# Editing a nanobody against a HigA family antidote

The target is the addiction module HigA family antidote from the Telluria group.

Target sequence: MDESLEEIHPGEILFEEFMRPLAMSAQQLGDSLGLPAPTIEAFIQGQASVSEDLAQSLGAYFETSPAFWLNLQAEYDRRVAASNTAARA

Starting nanobody, numbered sequentially along the chain: DVQLVESGGGSVQAGGSLRLSCAASGKTSNIKFMGWFRQAPGKEREGVAAGILSNGKTYYADSVKGRFTVSLDNAENTVYLQMNSLKPEDTALYYCAAIAYDKYATDISDLLTYWGQGTQVTVSS

Backbone model:
């Protein structure tokens, strides 16, 4: 059983649900947002959290709410915390 | 509900051209981007070209840049793919896709992805 569905990082959502369907590279998104490509790459690899600034930028560009991205981060954080608790049980 | 109907596939010789179209019908007001994917036998489905309806920006896989052009007709909720200088490696089943949500989406379940049935493109050498 793959565990990918329980702890889905917001960066995976950005990549799989937005960038991949648009054939969009990290460089192209970075150019559109005014961010370096390595910053986008770190986020989609799960190595950075959604900041308020990033949520605003992604929401404006993709026409979601900024809350869409912040809620994904909050849910990811909640699930990670729950997994740590379950692992100690 | 959104329905996507592709057309324009077929067989051509290398160097030829084809134009695919995909018309969206139903509850289309929240479609945010439309595009094309393809899947050749034994390979993963890959994005080919797509566009964002609100700003008209388009994106292309490196393998098709300069040869393929995606265009969007917002009034008719239709996306086109002009494929020029076709190569045998372009042979695949081509799918239209549409991603829909409103700007107040706050959860992943608010994102709806729609796929067409696919149209076959075959390029012979």
């Amino acid at each position: 059983m793959d565990e990918s569905l329980e702890e889905i990082h917001p960066g995976e959502i950005l990549f799989e649900e937005f960038m991949r369907p648009l054939a969009m590279s990290a460089q192209q998104l970075g150019d559109s947002l005014g961010l370096p490509a390595p910053t986008i790459e770190a986020f989609i690899q799960g190595q950075a959290s959604v900041s308020e600034d990033l949520a605003q930028s992604l929401g404006a560009y993709f026409e979601t709410s900024p809350a869409f991205w912040l809620n994904l981060q909050a849910e990811y954080d909640r699930r990670v915390a729950a997994s740590n608790t379950a692992a100690r049980a | 509900d959104v329905q996507l109907v592709e057309s324009g596939g077929g067989s051509v010789q290398a160097g030829g051209s084809l134009r695919l179209s995909c018309a969206a019908s139903g509850k289309t007001s929240n479609i945010k981007f439309m595009g094309w994917f393809r899947q050749a036998p034994g390979k993963e489905r890959e994005g080919v070209a797509a566009g964002i309806l609100s700003n008209g920006k388009t994106y292309y896989a490196d393998s098709v840049k300069g040869r393929f052009t995606v265009s969007l007709d917002n009034a008719e909720n239709t996306v086109y793919l002009q494929m020029n200088s076709l190569k045998p490696e372009d042979t695949a089943l081509y799918y239209c896709a549409a991603i829909a949500y409103d700007k107040y989406a706050t959860d992943i379940s608010d994102l709806l992805t729609y796929w067409g049935q696919g149209t076959q493109v075959t390029v012979s050498s």

All structures here are modeled, and the binding outcomes drawn from them are predictions rather than measurements.

## Step 1: Y104D and A105V

With Y104D and A105V in the binder's CDR3, predicted affinity increases, and this variant becomes the current lead. Val105 keeps alanine's backbone hydrogen bond to target Ser65, adds backbone pairing there, and packs against target Thr64 and Phe68. Whereas Tyr104 only grazes Ser65, Asp104 pairs its backbone with that of target Glu63. Binder Ile108 also shifts from target Ile13 to Phe68 and Leu72. The loop appears better seated, although neither edit can be credited alone.

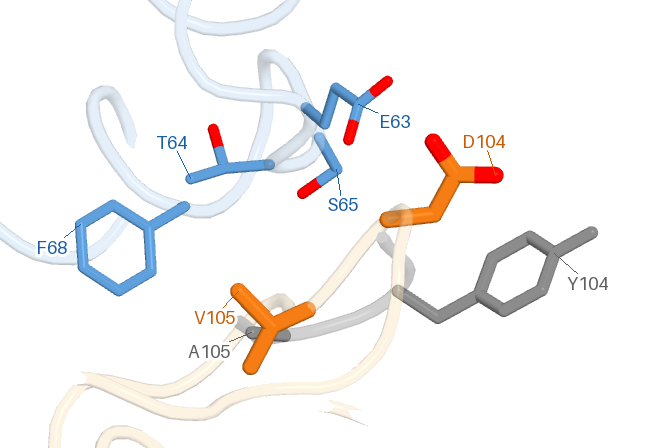
Y104D and A105V, with old side chains in gray, new ones in orange, and target Glu63, Thr64, Ser65 and Phe68 in blue. The close-ups each come from a single predicted structure, whose polar contacts are dashed; only those that persist from model to model count as bonds in the text.

## Step 2: V105Y and I108K

The CDR3 pair V105Y and I108K is strongly disfavored by the calculation. Both original side chains touch target Phe68, but the variant cannot be placed reliably. A bulky ring and a positive charge may each suit this largely nonpolar patch poorly.

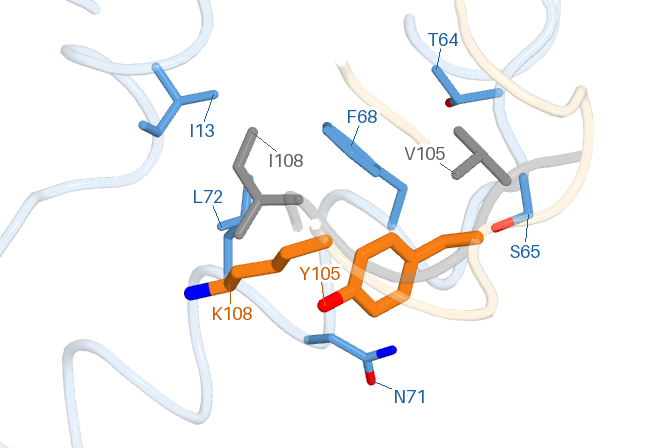
V105Y and I108K superimposed on the lead's pose, near target Thr64, Phe68 and Leu72.

## Step 3: I52H and T113S

Combining I52H in CDR2 with T113S in CDR3 is predicted to impair binding. Ile52 rests against target Leu22 and Tyr61; histidine gives up Leu22 while gaining a hydrogen bond to the Tyr61 backbone and contact with target Glu63. Ser113 loses threonine's faint contact with target Glu17. Binder Phe33 and Ile99 also lose packing, so the new polar interaction may not repay the nonpolar contact surrendered.

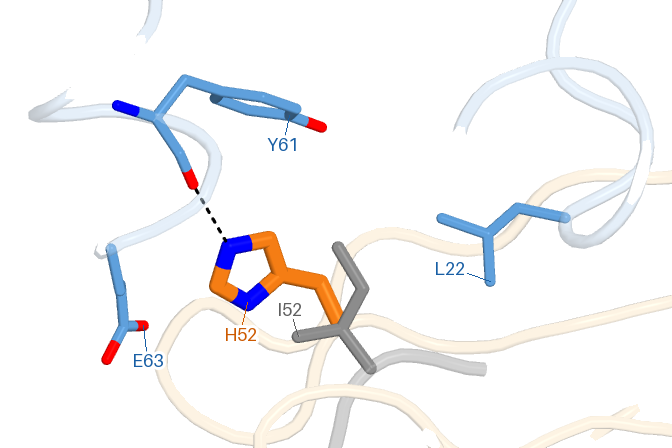
I52H beside target Leu22, Tyr61 and Glu63.

## Step 4: D104G and I108D

Predicted affinity decreases sharply with D104G and I108D, and no dependable complex emerges. Glycine may loosen CDR3 where it pairs with target Glu63, while aspartate would bring a charge to the hydrophobic surface of target Phe68 and Leu72.

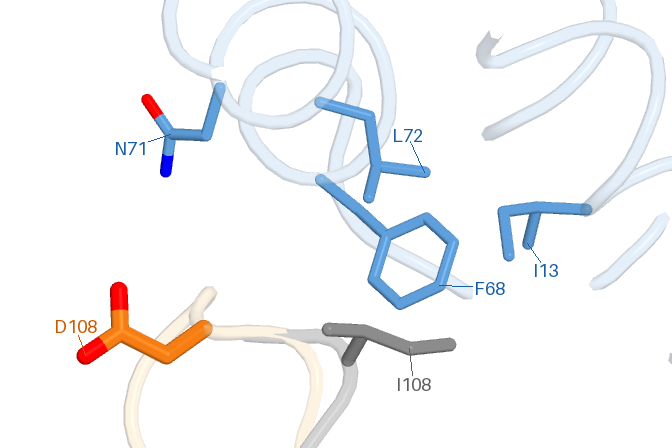
I108D laid over the lead's pose, near target Ile13, Phe68 and Leu72.

## Step 5: K32Q

On its own, K32Q in CDR1 is predicted to diminish binding greatly. Lys32 forms a salt bridge with target Glu63, which neutral glutamine cannot reproduce. The variant's binding mode is uncertain, but the result suggests that this charge pair anchors the interface.

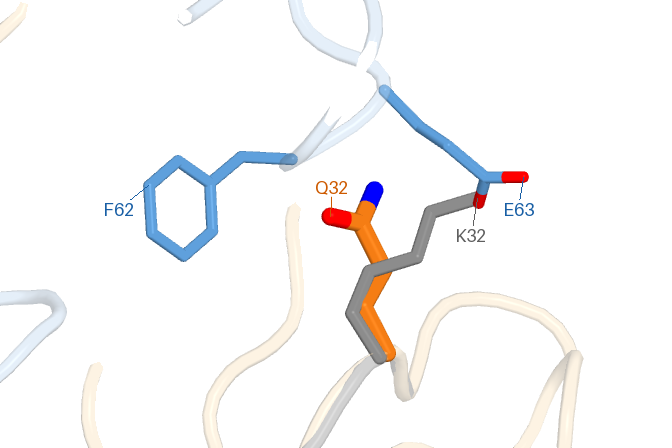
K32Q superimposed on the lead's pose, beside target Phe62 and Glu63.

## Step 6: Y101H

The calculation strongly disfavors Y101H in CDR3. Histidine preserves tyrosine's hydrogen bond to the backbone of target Phe62 and its contact with Thr64, but lies against target Glu63 instead of Phe18. Binder Ile52 also loses target Leu22. The hydrogen bond therefore seems insufficient without the larger ring's packing.

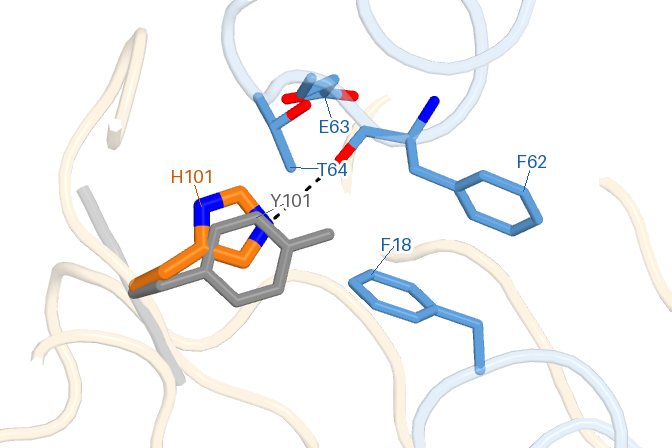
Y101H among target Phe18, Phe62, Glu63 and Thr64.

## Step 7: Y101N and D104Q

Together, Y101N and D104Q bring a large decrease in predicted affinity. The model yields no trustworthy new contacts. Asparagine lacks the ring that meets target Phe18 and Thr64, an explanation consistent with step 6, though Gln104 may contribute.

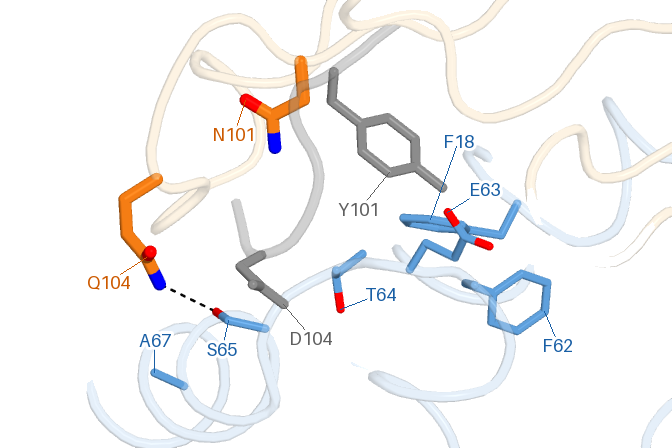
Y101N and D104Q near target Phe18, Phe62, Glu63 and Thr64.

## Step 8: I99T and T113D

The CDR3 edits I99T and T113D are predicted to boost binding, and both join the current lead. Ile99 packs against target Pro21, whereas Thr99 only brushes Pro21 and Glu17. Asp113 turns a marginal contact with target Glu17 into a close approach of like charges. These local changes do not explain the gain. Indirect effects might: binder Phe33 trades target Phe62 for Pro21, and binder Ile108 recovers target Ile13.

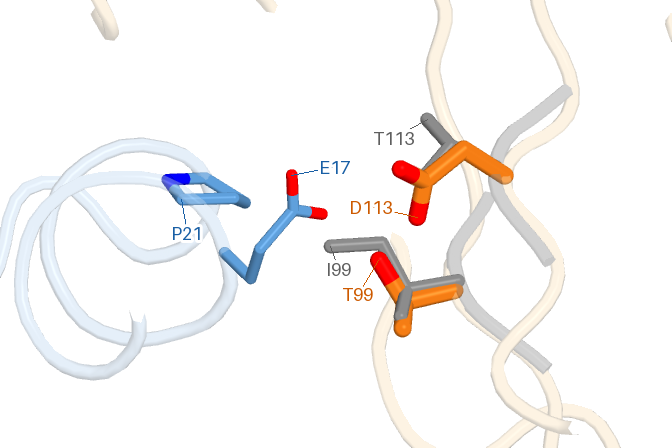
I99T and T113D beside target Glu17 and Pro21.

## Step 9: A50L and V105T

Pairing A50L in CDR2 with V105T in CDR3 is predicted to impair binding severely, and the variant has no reliable placement. Leucine may overfill the space where Ala50 meets target Leu22. Threonine resembles valine in shape but would bring a hydroxyl toward target Phe68. Either could be responsible.

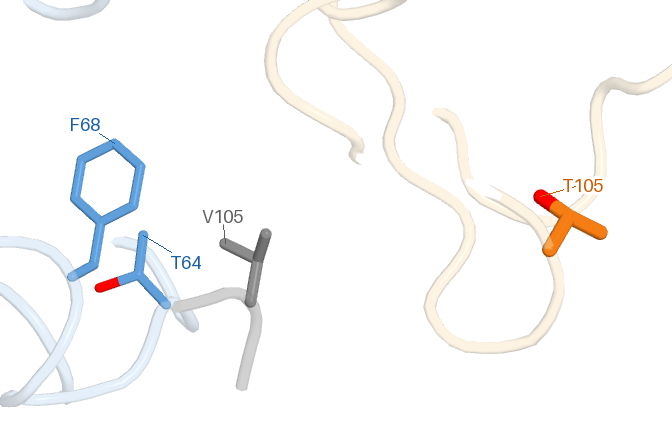
V105T laid over the lead's pose, beside target Thr64 and Phe68.

## Step 10: S54N and V105S

With S54N in CDR2 and V105S in CDR3, predicted affinity decreases. Asn54 hydrogen-bonds to target Glu63, which Ser54 scarcely reaches in the lead. Ser105, however, loses valine's packing against target Thr64 and Phe68, and the loop's backbone pairing rearranges. These losses plausibly outweigh the added bond.

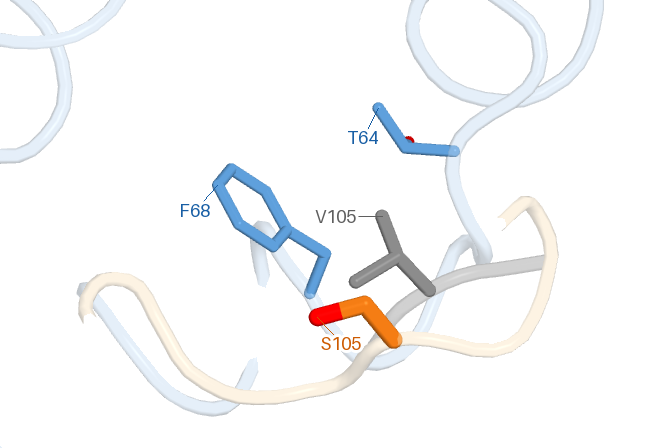
V105S beside target Thr64 and Phe68.

## Step 11: L111F

The single CDR3 edit L111F is disfavored by the calculation. Phenylalanine touches target Phe18 and Phe68 just as leucine does, but binder Val105 loses Phe68, and binder Arg45 loses its backbone hydrogen bond to target Arg20. The larger ring may disturb the surrounding fit.

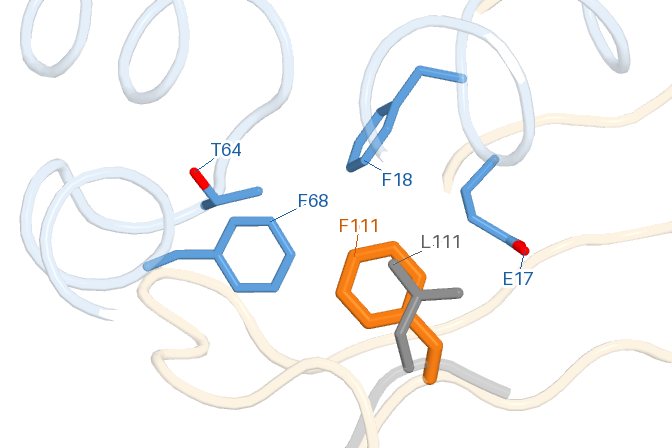
L111F among target Glu17, Phe18, Thr64 and Phe68.

## Step 12: K57N

In CDR2, K57N is predicted to improve binding and is carried into the current lead. Lys57 makes only glancing contact with target Tyr61, whereas Asn57 hydrogen-bonds to it. No other contacts change, suggesting that the short amide suits this tyrosine better than a long, flexible lysine.

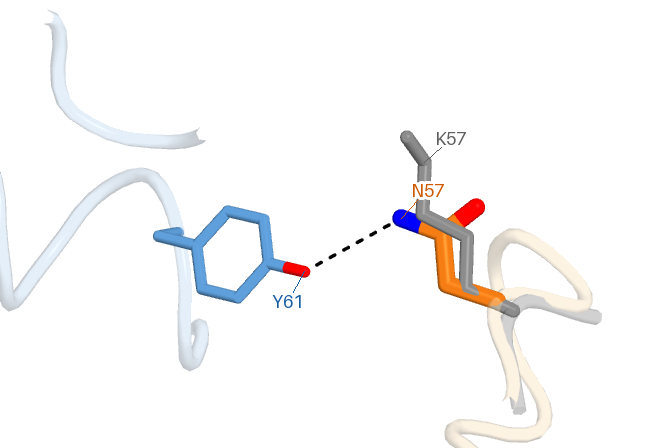
K57N beside target Tyr61.

## Step 13: T106H and I108Y

Predicted affinity falls steeply with T106H and I108Y in CDR3. His106 loses threonine's backbone hydrogen bond to target Asn71. Tyr108 retains target Ile13 and Leu72 but loses Phe68. The bulkier pair may keep the loop from settling against this helix.

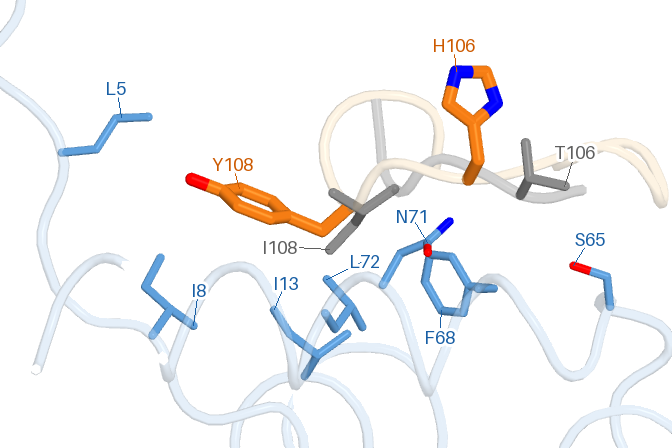
T106H and I108Y near target Ile13, Phe68, Asn71 and Leu72.

## Step 14: V105A and D113T

Restoring two starting residues through V105A and D113T is predicted to diminish binding. Ala105 no longer packs against target Thr64 and Phe68, binder Asp104 loses its backbone pairing, and binder Ile108 leaves target Phe68 and Leu72. Thr113 removes the like charge near target Glu17. Much of step 1's contact pattern is undone, which points tentatively to the missing valine.

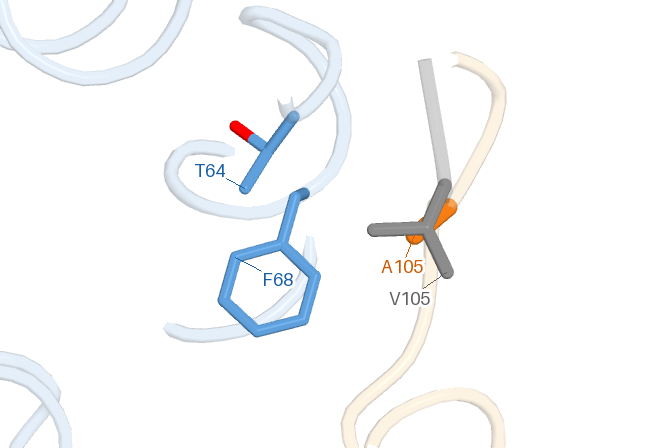
V105A beside target Thr64 and Phe68.

## Step 15: F33L

The calculation disfavors F33L in CDR1. Leucine keeps contact with target Phe18 and Leu22 but misses Phe62. The aromatic ring probably spans this hydrophobic cluster more fully.

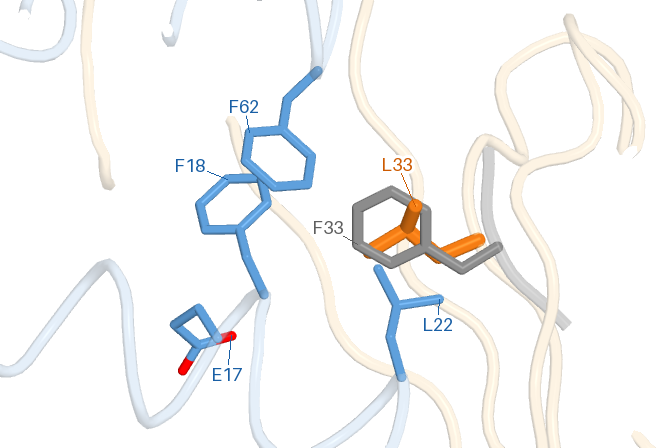
F33L among target Phe18, Leu22 and Phe62.

## Step 16: T106D and D113T

T106D and D113T leave predicted affinity essentially unchanged, so the current lead stays. Asp106 preserves the backbone hydrogen bond to target Asn71, and Thr113 again removes the charge near target Glu17. Unless the effects cancel, neither side chain is critical, which supports the reading of step 14.

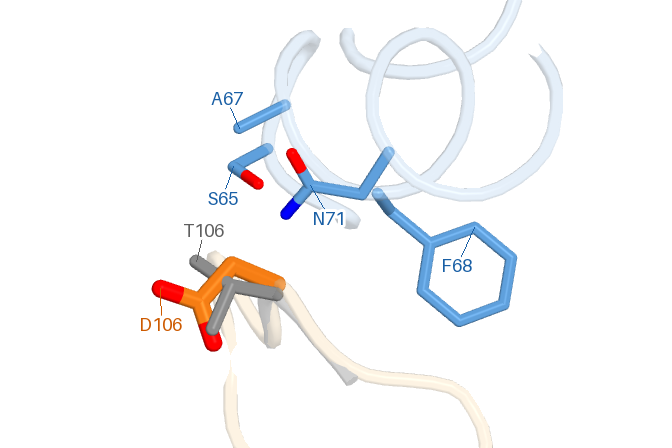
T106D near target Ser65, Phe68 and Asn71.

## Step 17: D104E and L111F

When D104E accompanies L111F, predicted affinity decreases. Glu104 maintains the backbone pairing with target Glu63, while Phe111 keeps target Phe18 and Phe68 but loses Glu17. Given step 11, phenylalanine is the likelier cause.

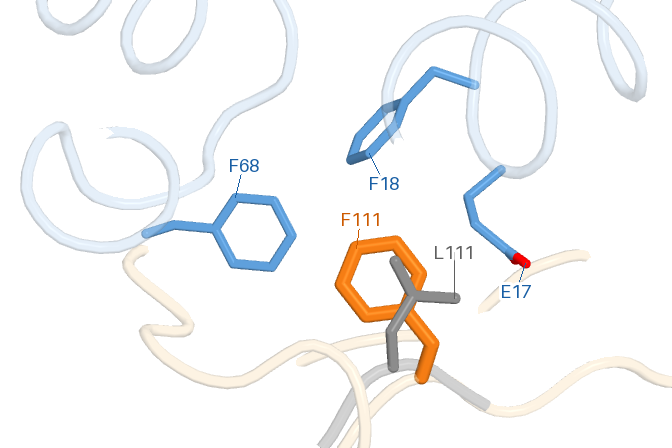
L111F beside target Glu17, Phe18 and Phe68.

## The final design and the target's preferences

The best design is the lead from step 12, carrying K57N, I99T, Y104D, A105V and T113D. It is predicted to bind far better than the starting nanobody.

Final sequence: DVQLVESGGGSVQAGGSLRLSCAASGKTSNIKFMGWFRQAPGKEREGVAAGILSNGNTYYADSVKGRFTVSLDNAENTVYLQMNSLKPEDTALYYCAATAYDKDVTDISDLLDYWGQGTQVTVSS

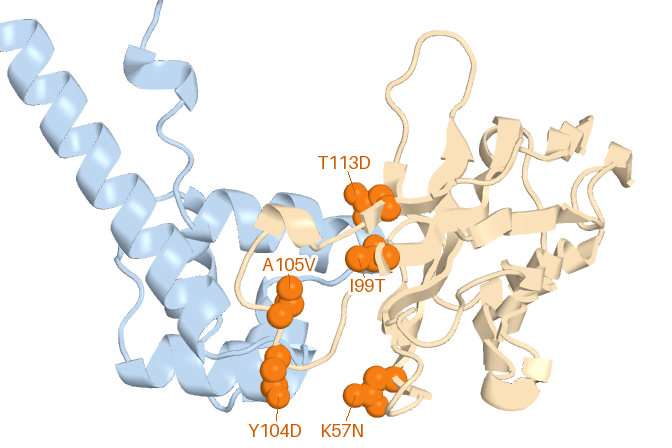
The final complex, with the target in pale blue, the binder in pale orange, and side chains that differ from the start as orange spheres.

The predictions favor a binder that covers two neighboring hydrophobic patches. Around target Phe18, Leu22 and Phe62, they prefer large aromatic side chains at binder Phe33 and Tyr101, probably supported by a small Ala50 and a nonpolar Ile52. Around target Phe68, they prefer the binder's aliphatic Val105, Ile108 and Leu111. The favored polar links are a salt bridge from binder Lys32 to target Glu63, a hydrogen bond from binder Asn57 to target Tyr61, and backbone bonds from binder positions 104 to 106 to target Glu63, Ser65 and Asn71. Binder Thr99 and Asp113 are favored as a pair, for unclear reasons.

The calculations argue against neutralizing binder Lys32, shrinking Phe33 or Tyr101, or enlarging Leu111. Polar, charged or aromatic replacements at binder positions 105 and 108 also fare poorly, although that evidence comes only from paired edits.